Mutating a minibinder against a NIPSNAP domain-containing protein from Micrococcaceae

Target sequence: MTVLPEMIATDTSERTTWMRRYTLEPSLADQFVQFLSQEVFPAREGRGFTIESVWLDSDKSQLTWFVSRLGSSAEFAEAEQAWEDSEERAEIFAGKPQFVTGKDVREVIRLR

Starting binder sequence: MSPEERRRLIRAMRRLIRRLRRVLRRRRRRGRRGSASERRAQRAREEQAAFDAAEELAEIERRARGHHVSGEFLRLAQELRDLINLILPV

This is the structural model for those sequences.
Amino acid sequence: MTVLPEMIATDTSERTTWMRRYTLEPSLADQFVQFLSQEVFPAREGRGFTIESVWLDSDKSQLTWFVSRLGSSAEFAEAEQAWEDSEERAEIFAGKPQFVTGKDVREVIRLR
Amino acid sequence: MSPEERRRLIRAMRRLIRRLRRVLRRRRRRGRRGSASERRAQRAREEQAAFDAAEELAEIERRARGHHVSGEFLRLAQELRDLINLILPV
């Protein structure tokens, strides 16, 4: 068995990724996608989140997206809570229709 | 729709608003106490309360469909939607 030599400083760029899946009112799906693209995603990116990919079911009933951030799971959870509690988010969502009727969110591991 | 039914719908919306405001006040008081797992579980319960309120609002709006509704009705419905959107992060 070959053992690598004592390692040079390792890559410190741990990255945490969450999958977010929303059930939508189909008649509002296009408006929701526009809202996410124009307001929510830029605000999240300003807080260090990366929007990895965004997918809409062909019948527009569900939207699935993957969001990541440098750091540990604990650091991601803290950034998420800060976003959820922010005045910026409250202002972005004020006066909006109710887009989502269901939610499934979980941490995931990128495999490729 | 009868004046009595209109009053019942408004009271139902006010009840839902109070319920969700209580959720948000408790969230603020609790802050970041507890483990990450406990905080996530509590957020899931809060989010379920918001989804339940959204279903109740949808029923209220269905019952009002086709009838004149007051400015107060419209204001309360939007206030309730704003609270739901505040609790349900995207």
């Amino acid at each position: 068995m070959t053992v690598l030599p004592e390692m040079i400083a390792t890559d410190t760029s741990e990255r945490t990724t969450w999958m977010r899946r929303y059930t939508l009112e189909p008649s509002l799906a296009d408006q929701f996608v526009q809202f996410l693209s124009q307001e929510v995603f830029p605000a999240r990116e300003g807080r260090g989140f990366t929007i990895e990919s965004v997918w809409l079911d062909s019948d527009k009933s569900q939207l699935t997206w993957f969001v990541s951030r440098l750091g540990s799971s604990a650091e991601f959870a803290e950034a998420e809570q800060a976003w959820e509690d922010s005045e910026e988010r409250a202002e972005i969502f004020a006066g909006k229709p109710q887009f989502v009727t269901g939610k499934d969110v979980r941490e995931v591991i990128r495999l490729r | 729709m009868s004046p009595e039914e209109r009053r019942r719908l408004i009271r139902a919306m006010r009840r839902l608003i109070r319920r969700l405001r209580r959720v948000l006040r408790r969230r603020r008081r609790r802050g970041r106490r507890g483990s990450a797992s406990e905080r996530r579980a509590q957020r899931a319960r809060e989010e379920q309360a918001a989804f339940d309120a959204a279903e109740e609002l949808a029923e209220i709006e269905r019952r009002a469909r086709g009838h004149h509704v007051s400015g107060e009705f419209l204001r309360l419905a939007q206030e309730l939607r704003d609270l739901i959107n505040l609790i349900l992060p995207v």

All structures and binding outcomes here were computed, and none was tested by experiment.

The first mutant, A36I/R81T, was predicted to hold the target much more tightly than the starting design did. In the binder's second helix, A36 had made no lasting contact, whereas isoleucine reached target A77. In the third helix, R81 had only grazed target K96 and Q98, whereas threonine settled against P97 and Q98. A larger nonpolar group at 36 may have filled a gap, and a compact, neutral residue at 81 may have fitted better beside a lysine-bearing loop. Their separate shares were unknown. Both mutations were carried forward.

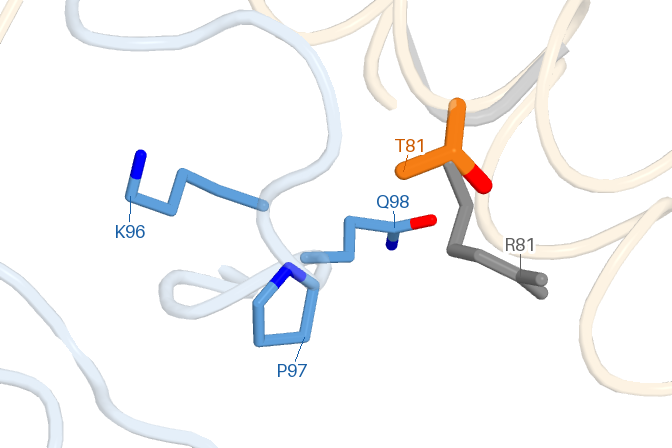
R81T beside target K96, P97 and Q98, with the old side chain in gray, the new one in orange and target residues in blue. Here and below, any dashes link polar atoms that lie close in one sampled model; a bond that most other predictions lack is treated as absent in the text.

Relative to the best design so far, D82A was predicted to strongly disfavor complex formation. D82, in the binder's third helix, had hydrogen-bonded to the backbone of target G95, and alanine kept no stable contact. Binder Q78 also came away from G95, although the backbone of binder P89 gained a bond to target K103. A methyl group cannot replace a carboxylate in a hydrogen bond, so the mutation probably removed an anchor on this target loop. D82 was retained.

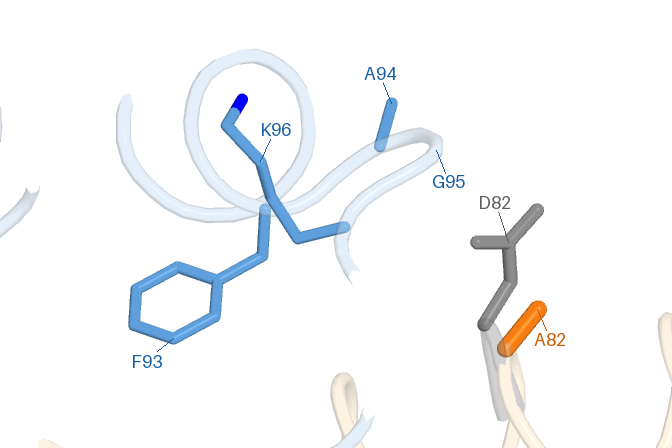
D82A beside target F93, A94, G95 and K96.

The A54G mutant showed better predicted binding than the best design so far. Position 54, in the binder's second helix, only brushed target Q98 as either alanine or glycine. The contacts did not explain the gain, which came even though glycine usually makes a helix less stable. A54G was carried forward.

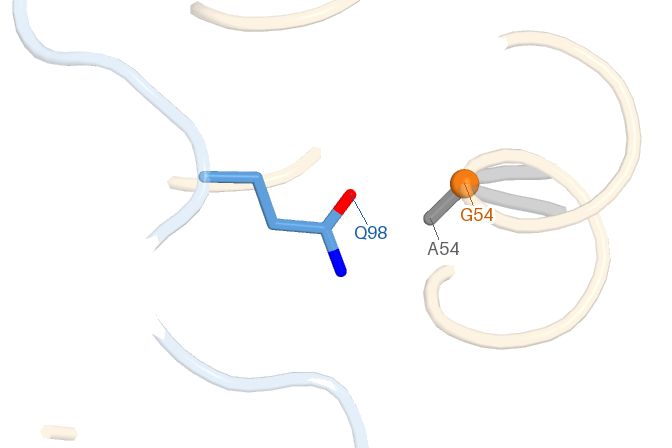
A54G near target Q98.

R40Q seemed not to matter for predicted binding. R40, in the binder's second helix, had rested against target A77 and formed a salt bridge with E84. Glutamine made only glancing contact with target W18 and A77, and the backbone of binder P89 lost a hydrogen bond to target R20. The salt bridge appeared dispensable, perhaps because binder R43 also paired with E84. The mutation was not kept.

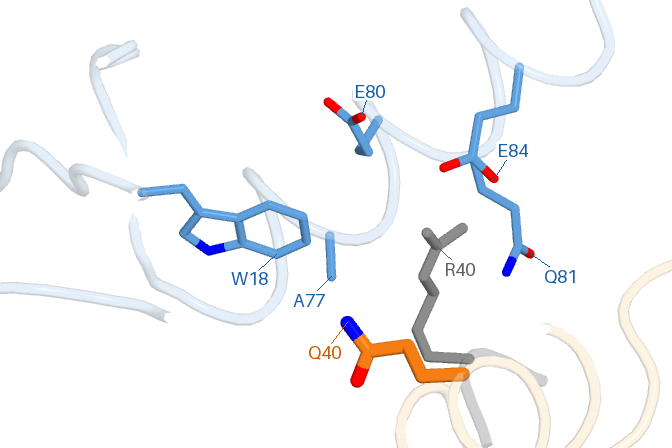
R40Q among target W18, A77, E80, Q81 and E84.

P89G/V90I came out as likely to bind much more tightly than the best design so far. Both positions lay in the binder's C-terminal tail. P89 had leaned on target E84 and made a backbone hydrogen bond to R20, while glycine gave up E84 and bonded through its backbone to both R20 and K103. V90 had sat against target Y22, F32 and F93. Isoleucine kept Y22 and F93, exchanged F32 for V100, and moved its backbone bond from target W83 to R89. Glycine's flexibility may have let the tail meet the basic side chains while isoleucine filled the hydrophobic site, but neither mutation was tested alone. Both were carried forward.

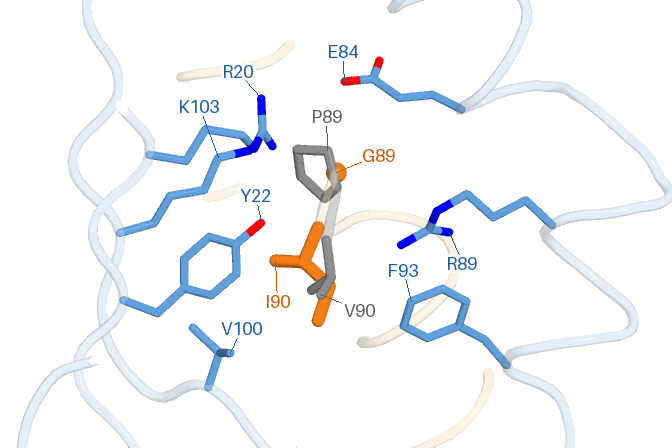
P89G/V90I among target R20, Y22, E84, R89, F93, V100 and K103.

Against the best design so far, R32N roughly tied on predicted affinity. R32, in the loop before the binder's second helix, had formed a salt bridge with target E78. Asparagine hydrogen-bonded to target Q81 instead. Either the new bond made up for the old one, or this position contributed little. R32 stayed.

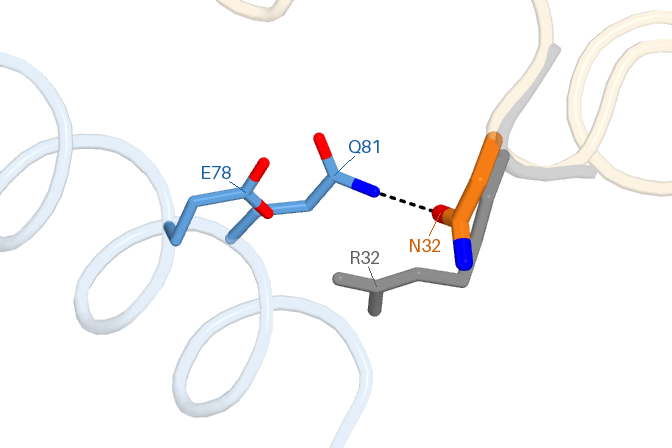
R32N near target E78 and Q81.

I36L/L88W left the modelled hold on the target much looser than that of the best design so far. Binder I36 had lain against target A77 and E78, and leucine made no lasting contact. In the tail, L88 had made a backbone hydrogen bond to target R89. Tryptophan instead spread along the target's V100 to K103 stretch and hydrogen-bonded at both ends of it. Meanwhile binder R39 lost its bonds to target E78 and Q81, binder R40 left A77, and binder R43 came near the like charge of target K103. The tryptophan's new contacts evidently did not offset the disruption along the second helix, which either mutation could have caused. Neither was kept.

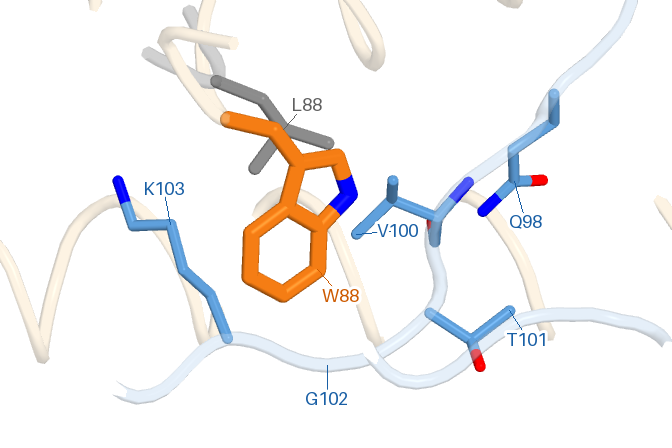
L88W beside target Q98, V100, T101, G102 and K103.

Compared with the best design so far, F51K/I84V was predicted to make complex formation far less favorable. F51, in the binder's second helix, had covered target V100, T101, G102 and K103, while lysine only skimmed T101 and G102. In the third helix, valine at 84 preserved isoleucine's contact with target Q98. Binder R32 and I36 also lost their target contacts, despite some gains around the third helix and tail. Replacing a broad aromatic face with a flexible, charged chain near target K103 was the likelier cause, though it was not isolated. Both mutations were dropped.

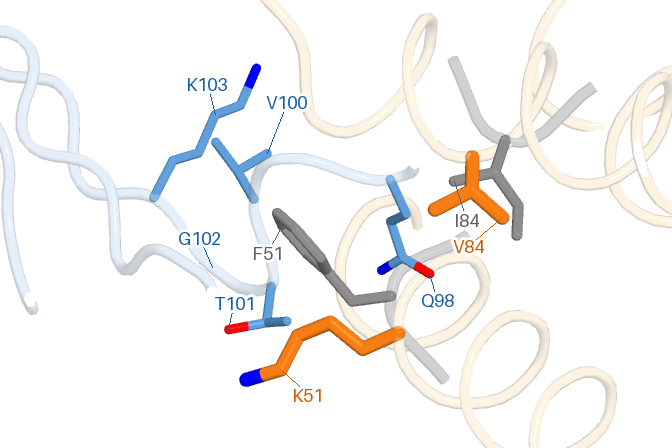
F51K/I84V beside target Q98, V100, T101, G102 and K103.

The R40H/E47I mutant showed much poorer predicted binding than the best design so far. Both positions were in the binder's second helix. Histidine kept neither of R40's contacts, with target A77 and E84. E47 had lain against target K103 and formed a salt bridge with it, despite sitting near the like-charged E84, and isoleucine hardly reached K103. Binder I36 lost its contacts, and binder R39 lost its bridge to target E78. Since R40Q had been tolerated, losing the R40 salt bridge was an unlikely explanation by itself. Removing a polar partner for K103, or introducing the histidine ring, may have mattered more. Neither mutation was kept.

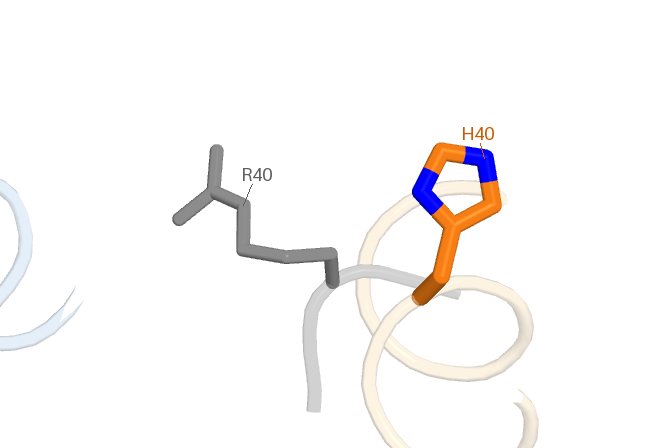
R40H, with the old binder laid onto the new pose and no target residue close enough to be drawn.

F51M/N85S seemed to hurt predicted binding badly. Of the target strand segment that binder F51 had covered, methionine touched only G102. In the binder's third helix, N85 had hydrogen-bonded to the backbone of target K96 and P97. Serine lost those bonds while keeping the contact with target F93 and the backbone bond to R89. Binder I84 also left target Q98. Methionine lacks a flat ring and serine was probably too short to reach the loop, so either could have contributed. The best design so far was unchanged.

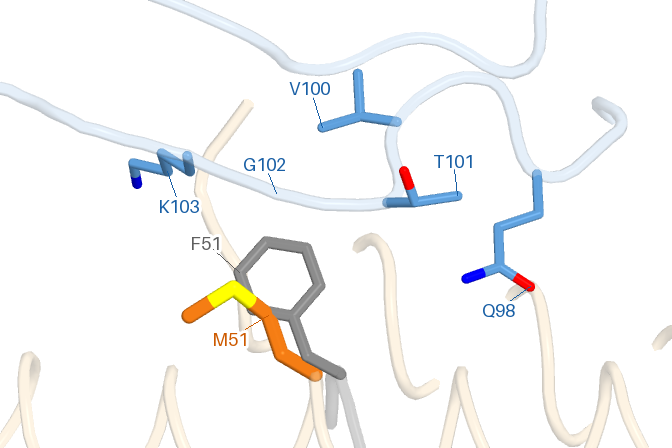
F51M beside target Q98, V100, T101, G102 and K103.

R40Q/A49V came out as likely to bind on par with the best design so far. Glutamine at binder position 40 again gave up the salt bridge to target E84 and only grazed W18 and A77. Position 49, in the same helix, made no stable target contact as alanine or valine. This agreed with the earlier R40Q result and suggested that position 49 had little role in the interface. The pair was not carried forward.

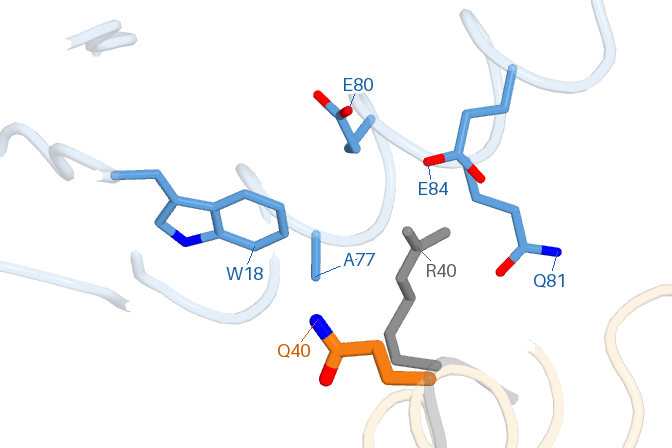
R40Q among target W18, A77, E80, Q81 and E84.

Against the best design so far, E47Q/I84T was about level on predicted affinity. Glutamine at binder position 47 replaced the salt bridge to target K103 and the like-charge encounter with E84 by hydrogen bonds to both. Threonine at binder position 84 still rested on target Q98. Elsewhere, binder R27 gained a salt bridge to target D85, while binder R39 and Q78 lost hydrogen bonds to Q81 and K96. Set beside the mutant containing E47I, this suggested that position 47 might need polarity more than charge. Neither mutation was kept.

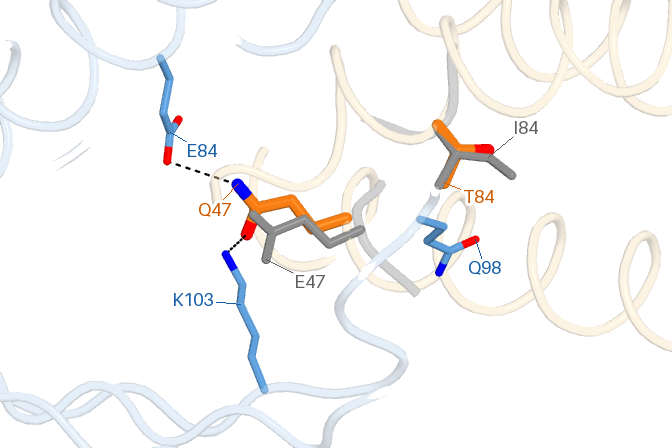
E47Q/I84T near target E84, Q98 and K103.

L86F loosened the predicted hold on the target relative to the best design so far. L86, at the end of the binder's third helix, had nestled against target A90. Phenylalanine lost that contact and only brushed target E84, D85 and R89. Farther away, binder I36 lost its contacts and binder R39 lost its bridge to target E78. The rigid ring may have fitted poorly against the target helix and shifted the binder. L86 was retained.

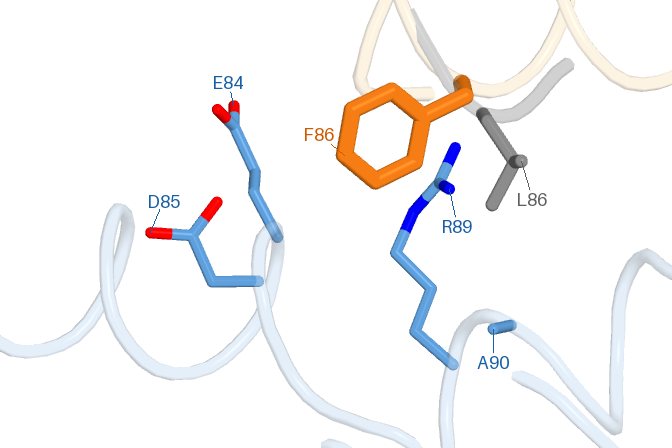
L86F beside target E84, D85, R89 and A90.

Relative to the best design so far, I36V/N85D was predicted to disfavor complex formation by a wide margin. Valine at binder position 36 no longer reached target A77 or E78. Aspartate at binder position 85 stayed against target F93 and gained a salt bridge to R89, but lost the bonds to the K96 and P97 backbone. Binder R32 and R39 also lost their bridges to target E78. Unlike asparagine, a charged aspartate cannot donate side-chain hydrogen bonds to backbone carbonyls, which could explain the lost loop contacts. The shorter residue at 36 may have shared the cost. Both mutations were dropped.

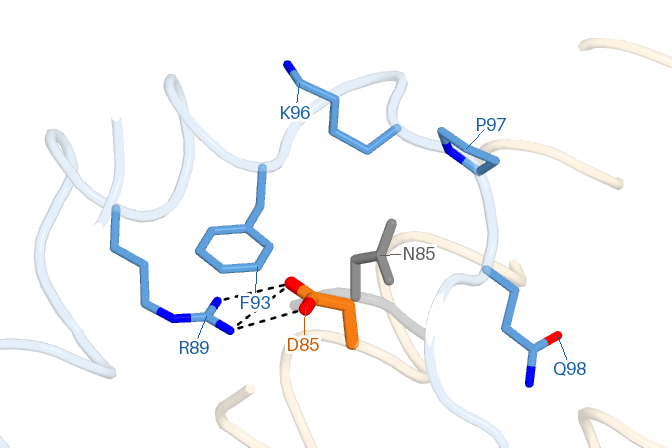
N85D beside target R89, F93, K96, P97 and Q98.

The F51L/G89Q mutant showed far weaker predicted binding than the best design so far. Leucine at binder position 51 touched target T101 and G102 but missed V100 and K103. Glutamine in the binder's tail kept glycine's backbone bonds to target R20 and K103 and added contact and a hydrogen bond with E84. Binder I36 lost its contacts, and binder R39 lost its bridge to target E78. As with lysine and methionine, reduced coverage of the strand by position 51 was a plausible cause, although a cost from replacing glycine could not be excluded. Neither mutation was kept.

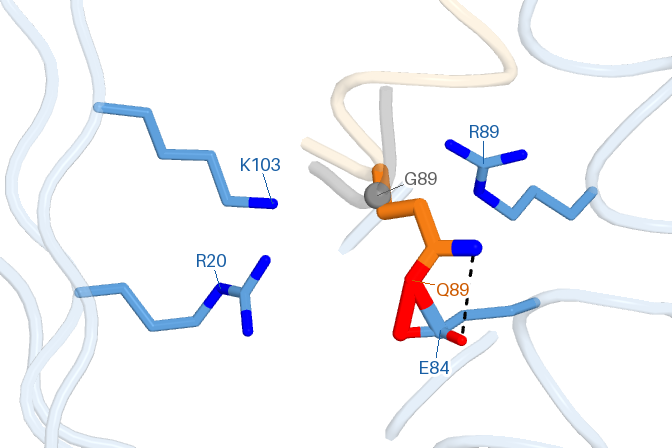
G89Q among target R20, E84, R89 and K103.

I36A/N85Q seemed to hurt predicted binding severely. Returning binder position 36 to alanine removed its contacts with target A77 and E78. Glutamine at binder position 85 kept the contact with target F93 and the bonds to R89 and P97, but lost the bond to the K96 backbone. Binder R32 and R39 again lost their bridges to target E78. Glutamine offers the same amide as asparagine, so its extra length may have spoiled the fit, though the two mutations could not be separated. The pair was dropped.

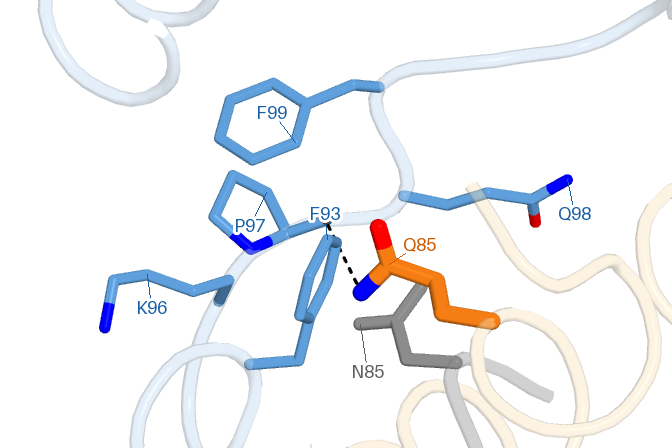
N85Q beside target F93, K96, P97, Q98 and F99.

The best design overall was the one reached with P89G/V90I. It carried A36I, A54G, R81T, P89G and V90I, had a confidently modelled interface, and was predicted to bind far better than the starting design.

Final binder sequence: MSPEERRRLIRAMRRLIRRLRRVLRRRRRRGRRGSISERRAQRAREEQAAFDAGEELAEIERRARGHHVSGEFLRLAQELTDLINLILGI

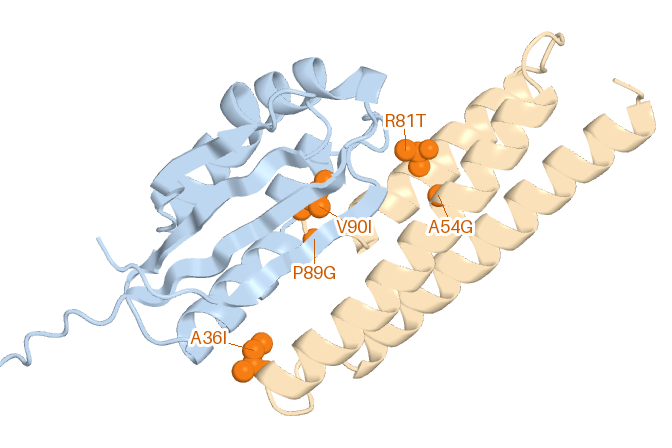
The whole final complex, with the target in pale blue, the binder in pale orange and the side chains that differ from the start as orange spheres.

Along the target's G95 to Q98 loop, the predictions favored short polar side chains on the binder that could bond to the backbone: aspartate at 82, supported by a single mutation, and asparagine at 85. Compact T81 sat beside them. In the binder's tail, they favored flexible G89 near target R20 and K103, together with hydrophobic I90 against Y22, F93 and V100. On the second helix, they favored aromatic F51 across the target's V100 to K103 stretch and I36 against A77 and E78. Every mutant that replaced binder I36, F51 or N85 fared much worse, although each carried a second mutation. Glycine was preferred to alanine at 54 for no evident reason.

Binder R39 and R43 faced the acidic target helix bearing E78, E84 and D85, but were never mutated. Neutral polar residues were tolerated at binder positions 32, 40, 47 and 84, as was valine at 49. The predictions argued against alanine at 82 and phenylalanine at 86 and, less certainly, against tryptophan at 88 or pairing histidine at 40 with isoleucine at 47. New local contacts were not enough in mutants where the second helix lost its hold around target A77 and E78.